The target is D-aminoacyl-tRNA deacylase.

Target sequence: MKAIVQRVLSASVTVDSQLVSSISKGLLVFAAVGPDDDESDAANLAGKVLKMKFWDDEEGGKWKKNVIDIEGEILCVSQFTLLANTKKGSKPDFHGAMAPDRAKALYETFFQKVQQGYHPERVKDGVFQAMMQVALVNDGPVTLELNTPDKRAQLRPQKTDKLSKLKGTETPGSSSDAT

Starting minibinder: GDDDDAGMTVTLLDPDGGEPLDDAAPIGALSLAERRRRAAAIKERWKDRYSPELLDDLAALYINLTARPEDLEAQ

Computed backbone of the complex, before any changes:
Amino acid sequence: MKAIVQRVLSASVTVDSQLVSSISKGLLVFAAVGPDDDESDAANLAGKVLKMKFWDDEEGGKWKKNVIDIEGEILCVSQFTLLANTKKGSKPDFHGAMAPDRAKALYETFFQKVQQGYHPERVKDGVFQAMMQVALVNDGPVTLELNTPDKRAQLRPQKTDKLSKLKGTETPGSSSDAT
Amino acid sequence: GDDDDAGMTVTLLDPDGGEPLDDAAPIGALSLAERRRRAAAIKERWKDRYSPELLDDLAALYINLTARPEDLEAQ
Repeated sequence: MKAIVQRVLSASVTVDSQLVSSISKGLLVFAAVGPDDDESDAANLAGKVLKMKFWDDEEGGKWKKNVIDIEGEILCVSQFTLLANTKKGSKPDFHGAMAPDRAKALYETFFQKVQQGYHPERVKDGVFQAMMQVALVNDGPVTLELNTPDKRAQLRPQKTDKLSKLKGTETPGSSSDAT
Repeated sequence: GDDDDAGMTVTLLDPDGGEPLDDAAPIGALSLAERRRRAAAIKERWKDRYSPELLDDLAALYINLTARPEDLEAQ
């Protein structure tokens, strides 16, 4: 499961010229569900979104407070194009994406786990796989990509070696995970 | 139900283009030497694009995200 996480002063989602949701200071999270993802991926990603420390403390200590500590808001948006692979040419390759019905259920699990780990009223959603206009005011900027483990790469690293190996499911040598 | 960092990776993205500042890194699993090396490489690679203050802040964030839990508890 993949997420792009952005620290924002504000963010909003509009669909068909209708404002769907908006937040003030907090995190904007674009999430995509891969074909081998399960509830553990959704839970782990939700937990990391909530725990990452993107704000200073009251004493000016850098990177000490998470989104909950600052009483911020979280806007979650589903985005299957995050799994696009362009190494096969100029066209995006969406082969790493899950079937829409399974992806919807698992994305909703991710969203519910973010809400349950915080306040439901401070965690907002877009519209699953809609054409959304996302507006934001970046804070920093701070932008990062999170990936849960690629289970296919660990079992059968064959046809899509670039996707699994390029994302560093293994590191050379020593203190890597149990590969 | 897993350990919160088991096999997860993080990539910081550059503010303007969304390009990786450095390769993807395992969350909570880099040695001190590797964290320092990658943090220094980020600052050197991007020094002509971003202020030293921003790069220092992003390097510190990178270190916090990739540091092993035992290394952080020593602070």

All structures and binding outcomes here were computed, and none was checked by experiment.

## Design 1: N64E

We began with N64E, in the binder's second helix, where Asn64 only grazed the target's Lys62 and Trp63. With this edit introduced, the predicted verdict for binding was improvement, and the design became the running best.

The binder shifted, and Glu64 formed a salt bridge with the target's Lys53. Pairing opposite charges plausibly helped, though the altered pose may have contributed too.

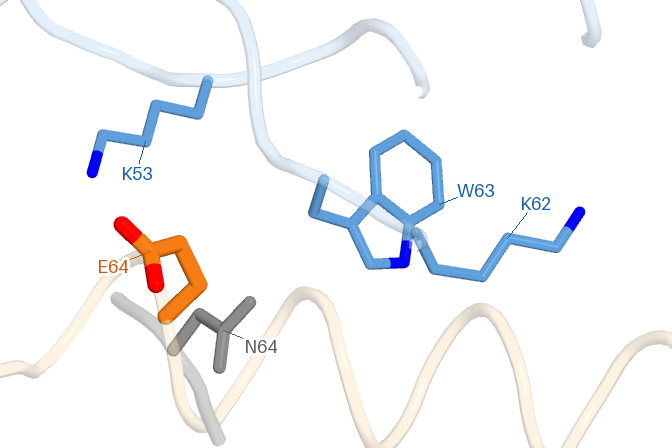
N64E beside the target's Lys53, Lys62 and Trp63, with the old side chain in gray, the new one in orange and target residues in blue. Here and below, any dashes link polar atoms that lie close in one sampled model; the text counts only contacts that most of the models share.

## Design 2: L54D and A60D

In the same helix, Leu54 had no lasting contact with the target, and Ala60 just brushed the target's Trp63. Introducing L54D and A60D raised predicted binding, and both were carried forward.

Asp54 now rested against the target's Pro141, while Asp60 remained marginal. Binder Leu12 and Leu13 gained contacts with the target's Leu144 and Ile4, respectively. We cannot credit either edit alone. Notice also that Glu64 lost its salt bridge, so the improved design did not depend on it.

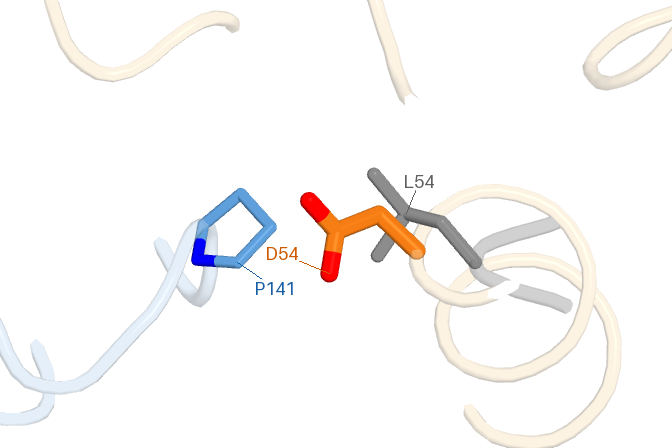
L54D with the target's Pro141.

## Design 3: E64H

The edit E64H replaced a glutamate that by now lay against the target's Trp63. Bearing this substitution, the binder was predicted to bind with about the same strength, and the running best kept Glu64.

His64 leaned on the same tryptophan, which suggests that a negative charge was dispensable in this pose.

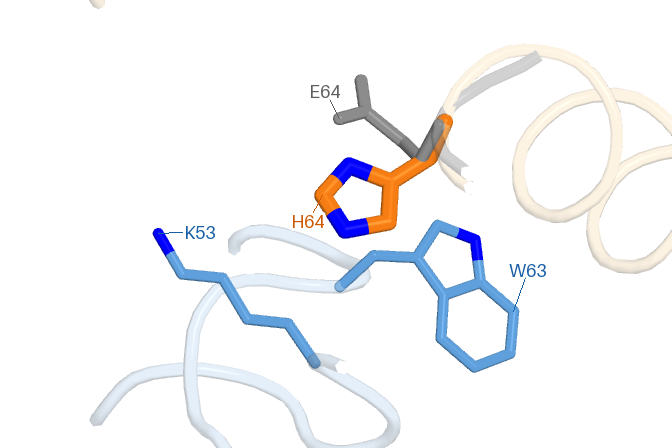
E64H near the target's Lys53 and Trp63.

## Design 4: D4L and L61M

Next came D4L and L61M. Asp4, in the binder's opening loop, had a salt bridge with the target's Lys51, while Leu61, in the second helix, nestled among the target's Phe54, Trp63 and Val142. As far as modelled binding went, the pair was highly detrimental and was dropped.

Leu4 traded the salt bridge for contact with the target's Asn44, and Met61 kept all of leucine's partners. The cost could have come from a greasy residue in the loop, a more flexible side chain against the aromatic rings, or both.

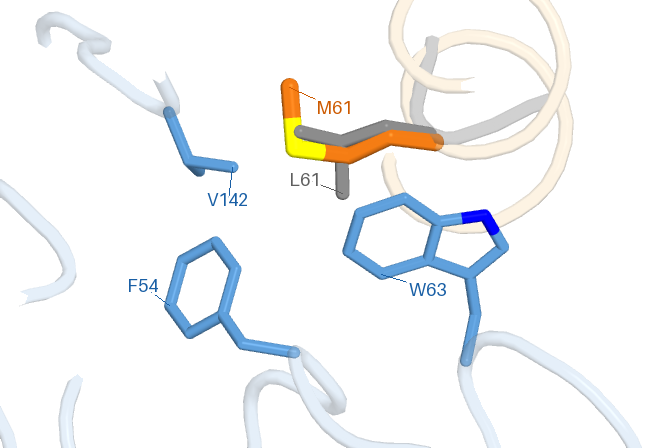
L61M among the target's Phe54, Trp63 and Val142, with the old binder laid onto the new pose.

## Design 5: Q75F

At the binder's very end, Q75F replaced a glutamine that scarcely reached the target's Lys64. For this variant, computed affinity stayed roughly level, and the running best stood.

Phe75 found no steady partner, so its ring apparently added nothing. Elsewhere, the bridge from binder Asp4 to target Lys51 disappeared without evident cost.

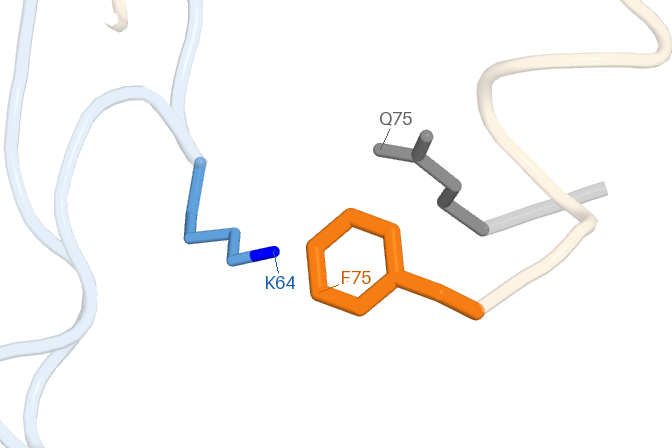
Q75F and the target's Lys64, with the old binder superimposed on the new pose.

## Design 6: L13R and E64D

This design combined L13R with E64D. Leu13, on the binder's strand, shared a backbone hydrogen bond with the target's Thr143 and also touched its Ile4, Leu144 and Glu145. Glu64 lay against target Trp63. Carrying both edits, the binder was expected to attach about as firmly as before, and neither was kept.

Arg13 preserved the backbone bond and formed a salt bridge with Glu145, but gave up Ile4 and Leu144. The shorter Asp64 hardly reached Trp63. Perhaps the new charge pair offset the lost packing.

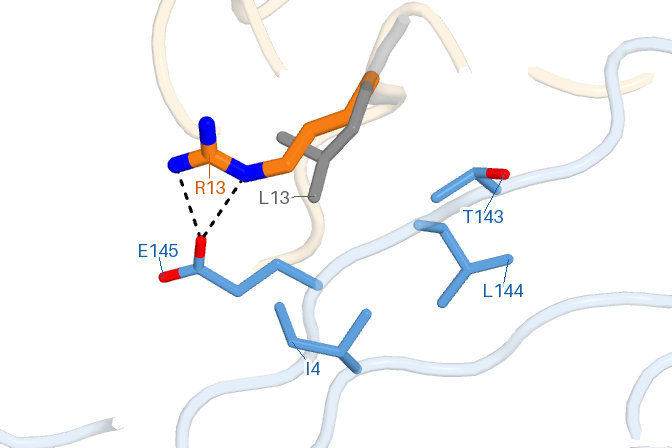
L13R with the target's Ile4, Thr143, Leu144 and Glu145.

## Design 7: L13V and L65Q

Here L13V shortened that same strand leucine, while L65Q replaced a second-helix leucine seated against the target's Met52 and Phe54. With both introduced, the predicted verdict was impairment, and the running best was unchanged.

Val13 held on to target Thr143 alone. Gln65 touched the target's Met52 and Leu144 and hydrogen-bonded to its Lys53 backbone, but left Phe54. That bond probably could not repay the lost hydrophobic contact, though either edit might have been responsible.

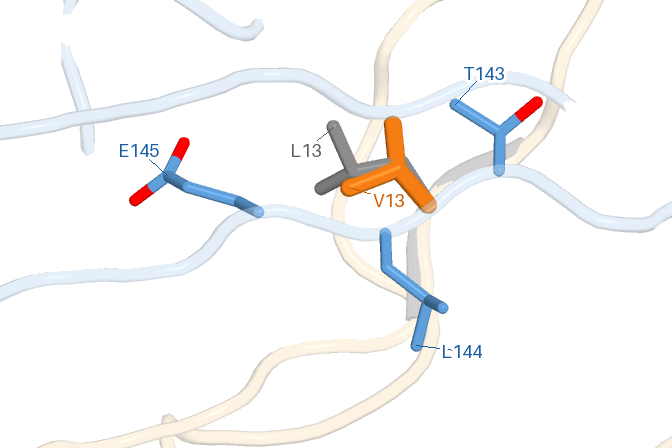
L13V beside the target's Thr143, Leu144 and Glu145, with the old binder overlaid on the new pose.

## Design 8: M8I

Just before the binder's strand, M8I replaced a methionine lying against the target's Leu45, Lys48 and Thr148. Introducing it lowered predicted binding sharply, so Met8 stayed.

Ile8 kept Lys48 and Thr148 and reached the target's Asn44 and Leu146, but missed Leu45. Binder Asp5 also lost its salbridge partner Lys48, and binder Val10 parted from target Leu144. Isoleucine branches close to the backbone, and that shape may have unsettled its neighbors where the slender methionine had fitted.

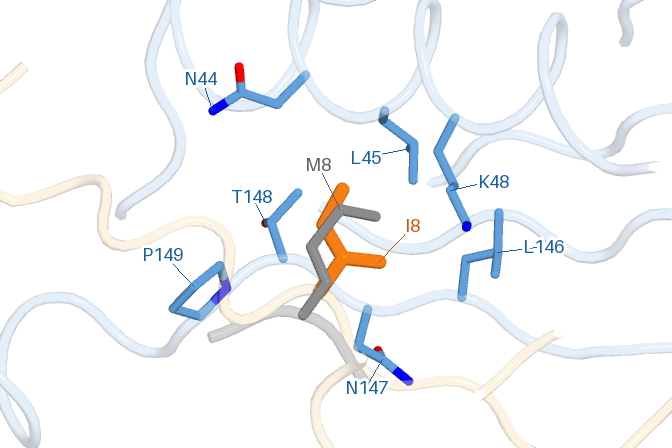
M8I amid the target's Asn44, Leu45, Lys48, Leu146 and Thr148.

## Design 9: L13M and L61W

The edits L13M and L61W changed both the strand leucine near the target's Ile4 and the helix leucine facing its Phe54, Trp63 and Val142. Bearing these substitutions, the binder was predicted to bind far less strongly, and they were set aside.

Met13 lost Ile4. Trp61 exchanged Val142 for target Leu144 and hydrogen-bonded to the target's Lys53 backbone. Meanwhile, binder Tyr50 and Asp54 left target Pro141, and binder Asp57 lost its salt bridge with target Lys62. The bulky ring may have displaced the helix, but its effect was not isolated.

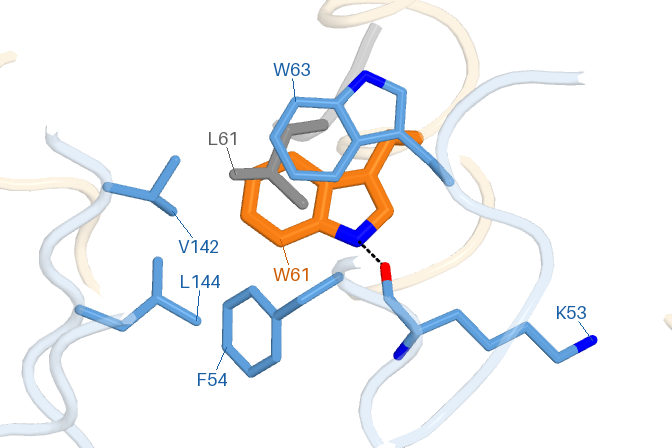
L61W with the target's Lys53, Phe54, Trp63, Val142 and Leu144.

## Design 10: D4N

Back in the opening loop, D4N removed the charge that paired with the target's Lys51. As far as predicted binding went, the edit was essentially neutral, and it was not adopted.

Asn4 only skimmed the target's Asn44, so the salt bridge again looked expendable. Its loss alone was therefore unlikely to explain the large drop with D4L and L61M.

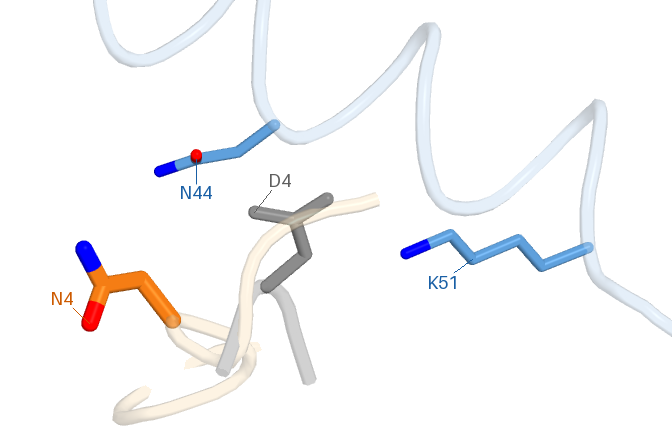
D4N near the target's Asn44 and Lys51.

## Design 11: M8Q

With M8Q, a polar side chain of similar length replaced the methionine touching the target's Leu45, Lys48 and Thr148. For this variant, computed affinity fell steeply relative to the running best, which stayed in place.

Gln8 abandoned those partners for the target's Pro149. Taken with the isoleucine result, this suggests that the site needed both methionine's nonpolar character and its unbranched reach.

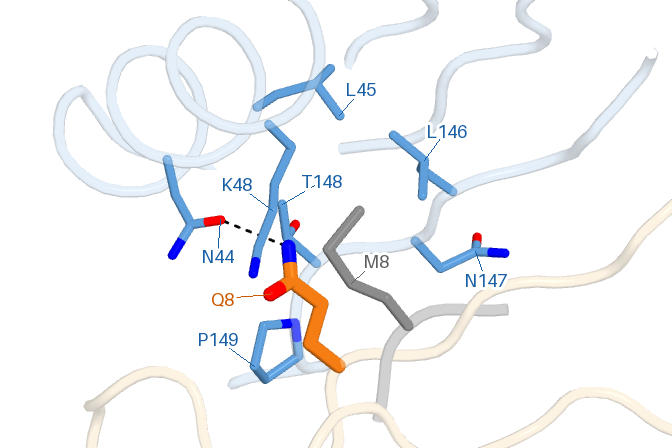
M8Q with the target's Leu45, Lys48, Thr148 and Pro149 and their neighbors.

## Design 12: L13H

The edit L13H put a polar ring where leucine had met the target's Ile4, Thr143, Leu144 and Glu145. Carrying it, the binder was expected to attach much less firmly, and Leu13 remained.

His13 kept the backbone bond to Thr143 and added a hydrogen bond to Glu145, but lost Ile4 and Leu144. Recall that arginine lost the same contacts without a net penalty. Its salt bridge may have compensated where a hydrogen bond could not, although the accompanying E64D clouds that comparison.

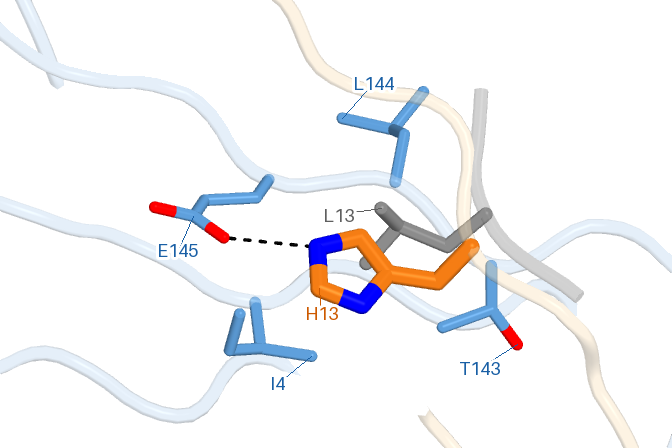
L13H beside the target's Ile4, Thr143, Leu144 and Glu145.

## Design 13: L61K

Next, L61K placed a charge where the binder's leucine had sat against the target's Phe54, Trp63 and Val142. With it introduced, the modelled verdict was severe impairment, and the edit was discarded.

Lys61 still touched Trp63 and Val142 but no longer Phe54, and the binder's strand shed some hydrophobic contacts. Lysine's charged tip is costly to withdraw from water, which probably made it a poor match for this nonpolar patch.

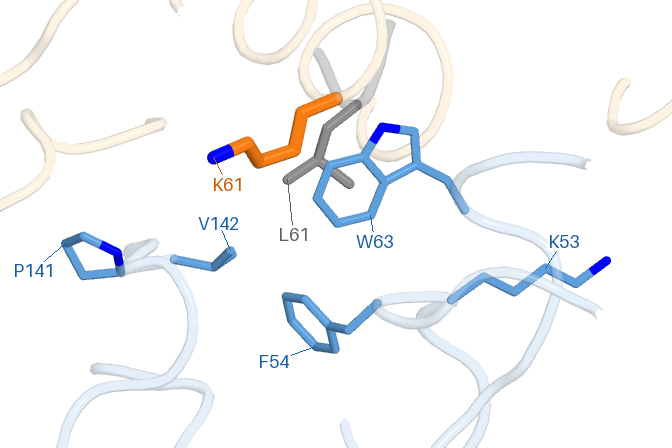
L61K among the target's Lys53, Phe54, Trp63, Pro141 and Val142.

## Design 14: R35A

In the binder's first helix, R35A trimmed an arginine that had no persistent contact with the target. Introducing it raised predicted binding, and this design became the running best.

Ala35 made no steady contact either. Elsewhere, binder Ile27 regained a contact with target Lys48, while binder Asp4 lost its salt bridge and Leu61 parted from target Val142. These contacts do not explain the gain. Alanine favors helices, so an effect on the binder's own fold is one possibility.

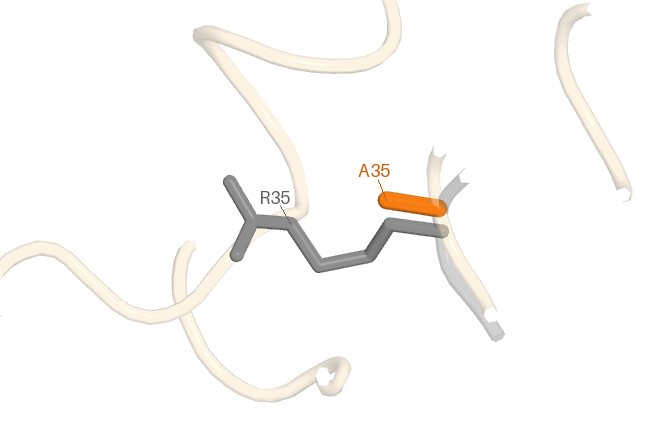
R35A, with no target residue near enough to be drawn.

## Design 15: L58V and L61F

In the second helix, L58V replaced a leucine resting on the target's Pro141, and L61F replaced the one against its Phe54 and Trp63. Bearing both, the binder was predicted to bind much more weakly, and neither was retained.

Val58 hardly reached Pro141, whereas Phe61 kept its aromatic partners and added the target's Val142 and Leu144. Touching more residues was evidently not enough. A gap at position 58, crowding at 61, or both could account for the decline.

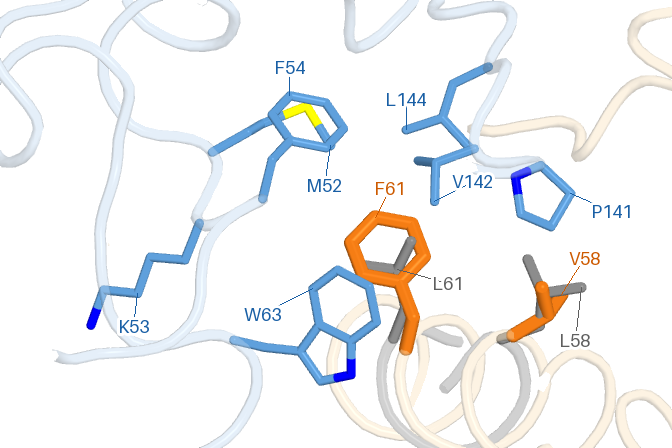
L61F and L58V with target residues including Phe54, Trp63, Pro141, Val142 and Leu144.

## Design 16: V10H and E64I

This design paired V10H with E64I. Val10, on the binder's strand, lay against the target's Leu144 and Leu146, and Glu64 against its Trp63. As far as predicted binding went, the pair was strongly detrimental, and the running best stood.

The binder could no longer be placed reliably on the target, leaving no new contacts to interpret. A polar ring facing two leucines is a plausible cause, but E64I may share the blame.

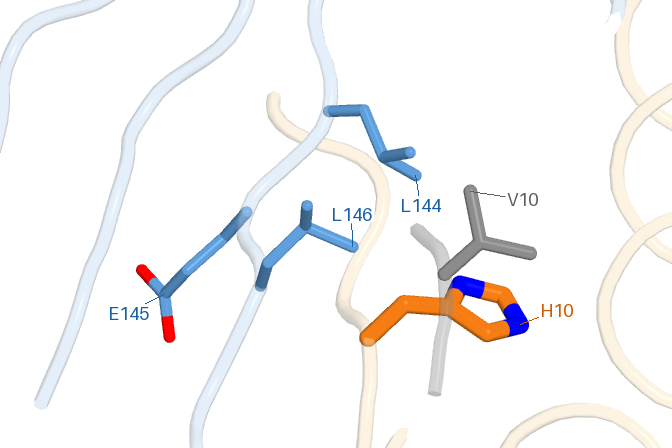
V10H with the target's Leu144, Glu145 and Leu146.

## The overall best design

The best was design 14, carrying R35A, L54D, A60D and N64E. It was predicted to bind far better than the starting design, with a confidently modelled interface.

Final sequence: GDDDDAGMTVTLLDPDGGEPLDDAAPIGALSLAEARRRAAAIKERWKDRYSPEDLDDLADLYIELTARPEDLEAQ

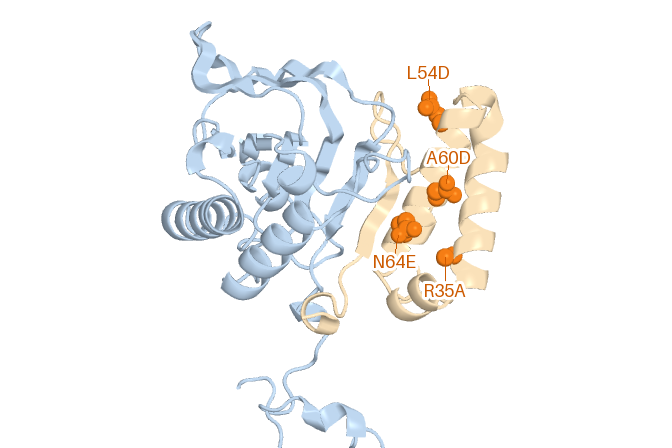
The whole final complex, with the target in pale blue, the binder in pale orange and side chains that differ from the start as orange spheres.

So what did this target want? The predictions favored a binder strand whose Thr9, Thr11 and Leu13 paired through their backbones with the target's Asn147, Glu145 and Thr143. Nonpolar side chains supported that pairing: binder Val10, Leu12 and Leu13 gathered around target Leu144, with Leu13 also reaching target Ile4. Just ahead of the strand, the favored residue at position 8 was the long, unbranched methionine, and an acidic Asp5 paired with target Lys48.

Along the binder's second helix, the predictions favored leucines: Leu58 against the target's Pro141, Leu61 against its Phe54 and Trp63, and Leu65 against its Met52, although 58 and 65 were changed only alongside other edits. Acidic residues surrounded them, with binder Asp57 bridging to target Lys62, and Asp54, Asp60 and Glu64 arriving in improved designs. Alanine was preferred to arginine at position 35, away from the interface, while positions 4, 64 and 75 each tolerated a substitution.

The predictions argued against isoleucine or glutamine at binder position 8, histidine at 13 and lysine at 61, and every design that replaced Leu61 fared far worse. Above all, they favored preserving well-fitted hydrophobic contacts over trading them for an extra hydrogen bond or a bigger ring.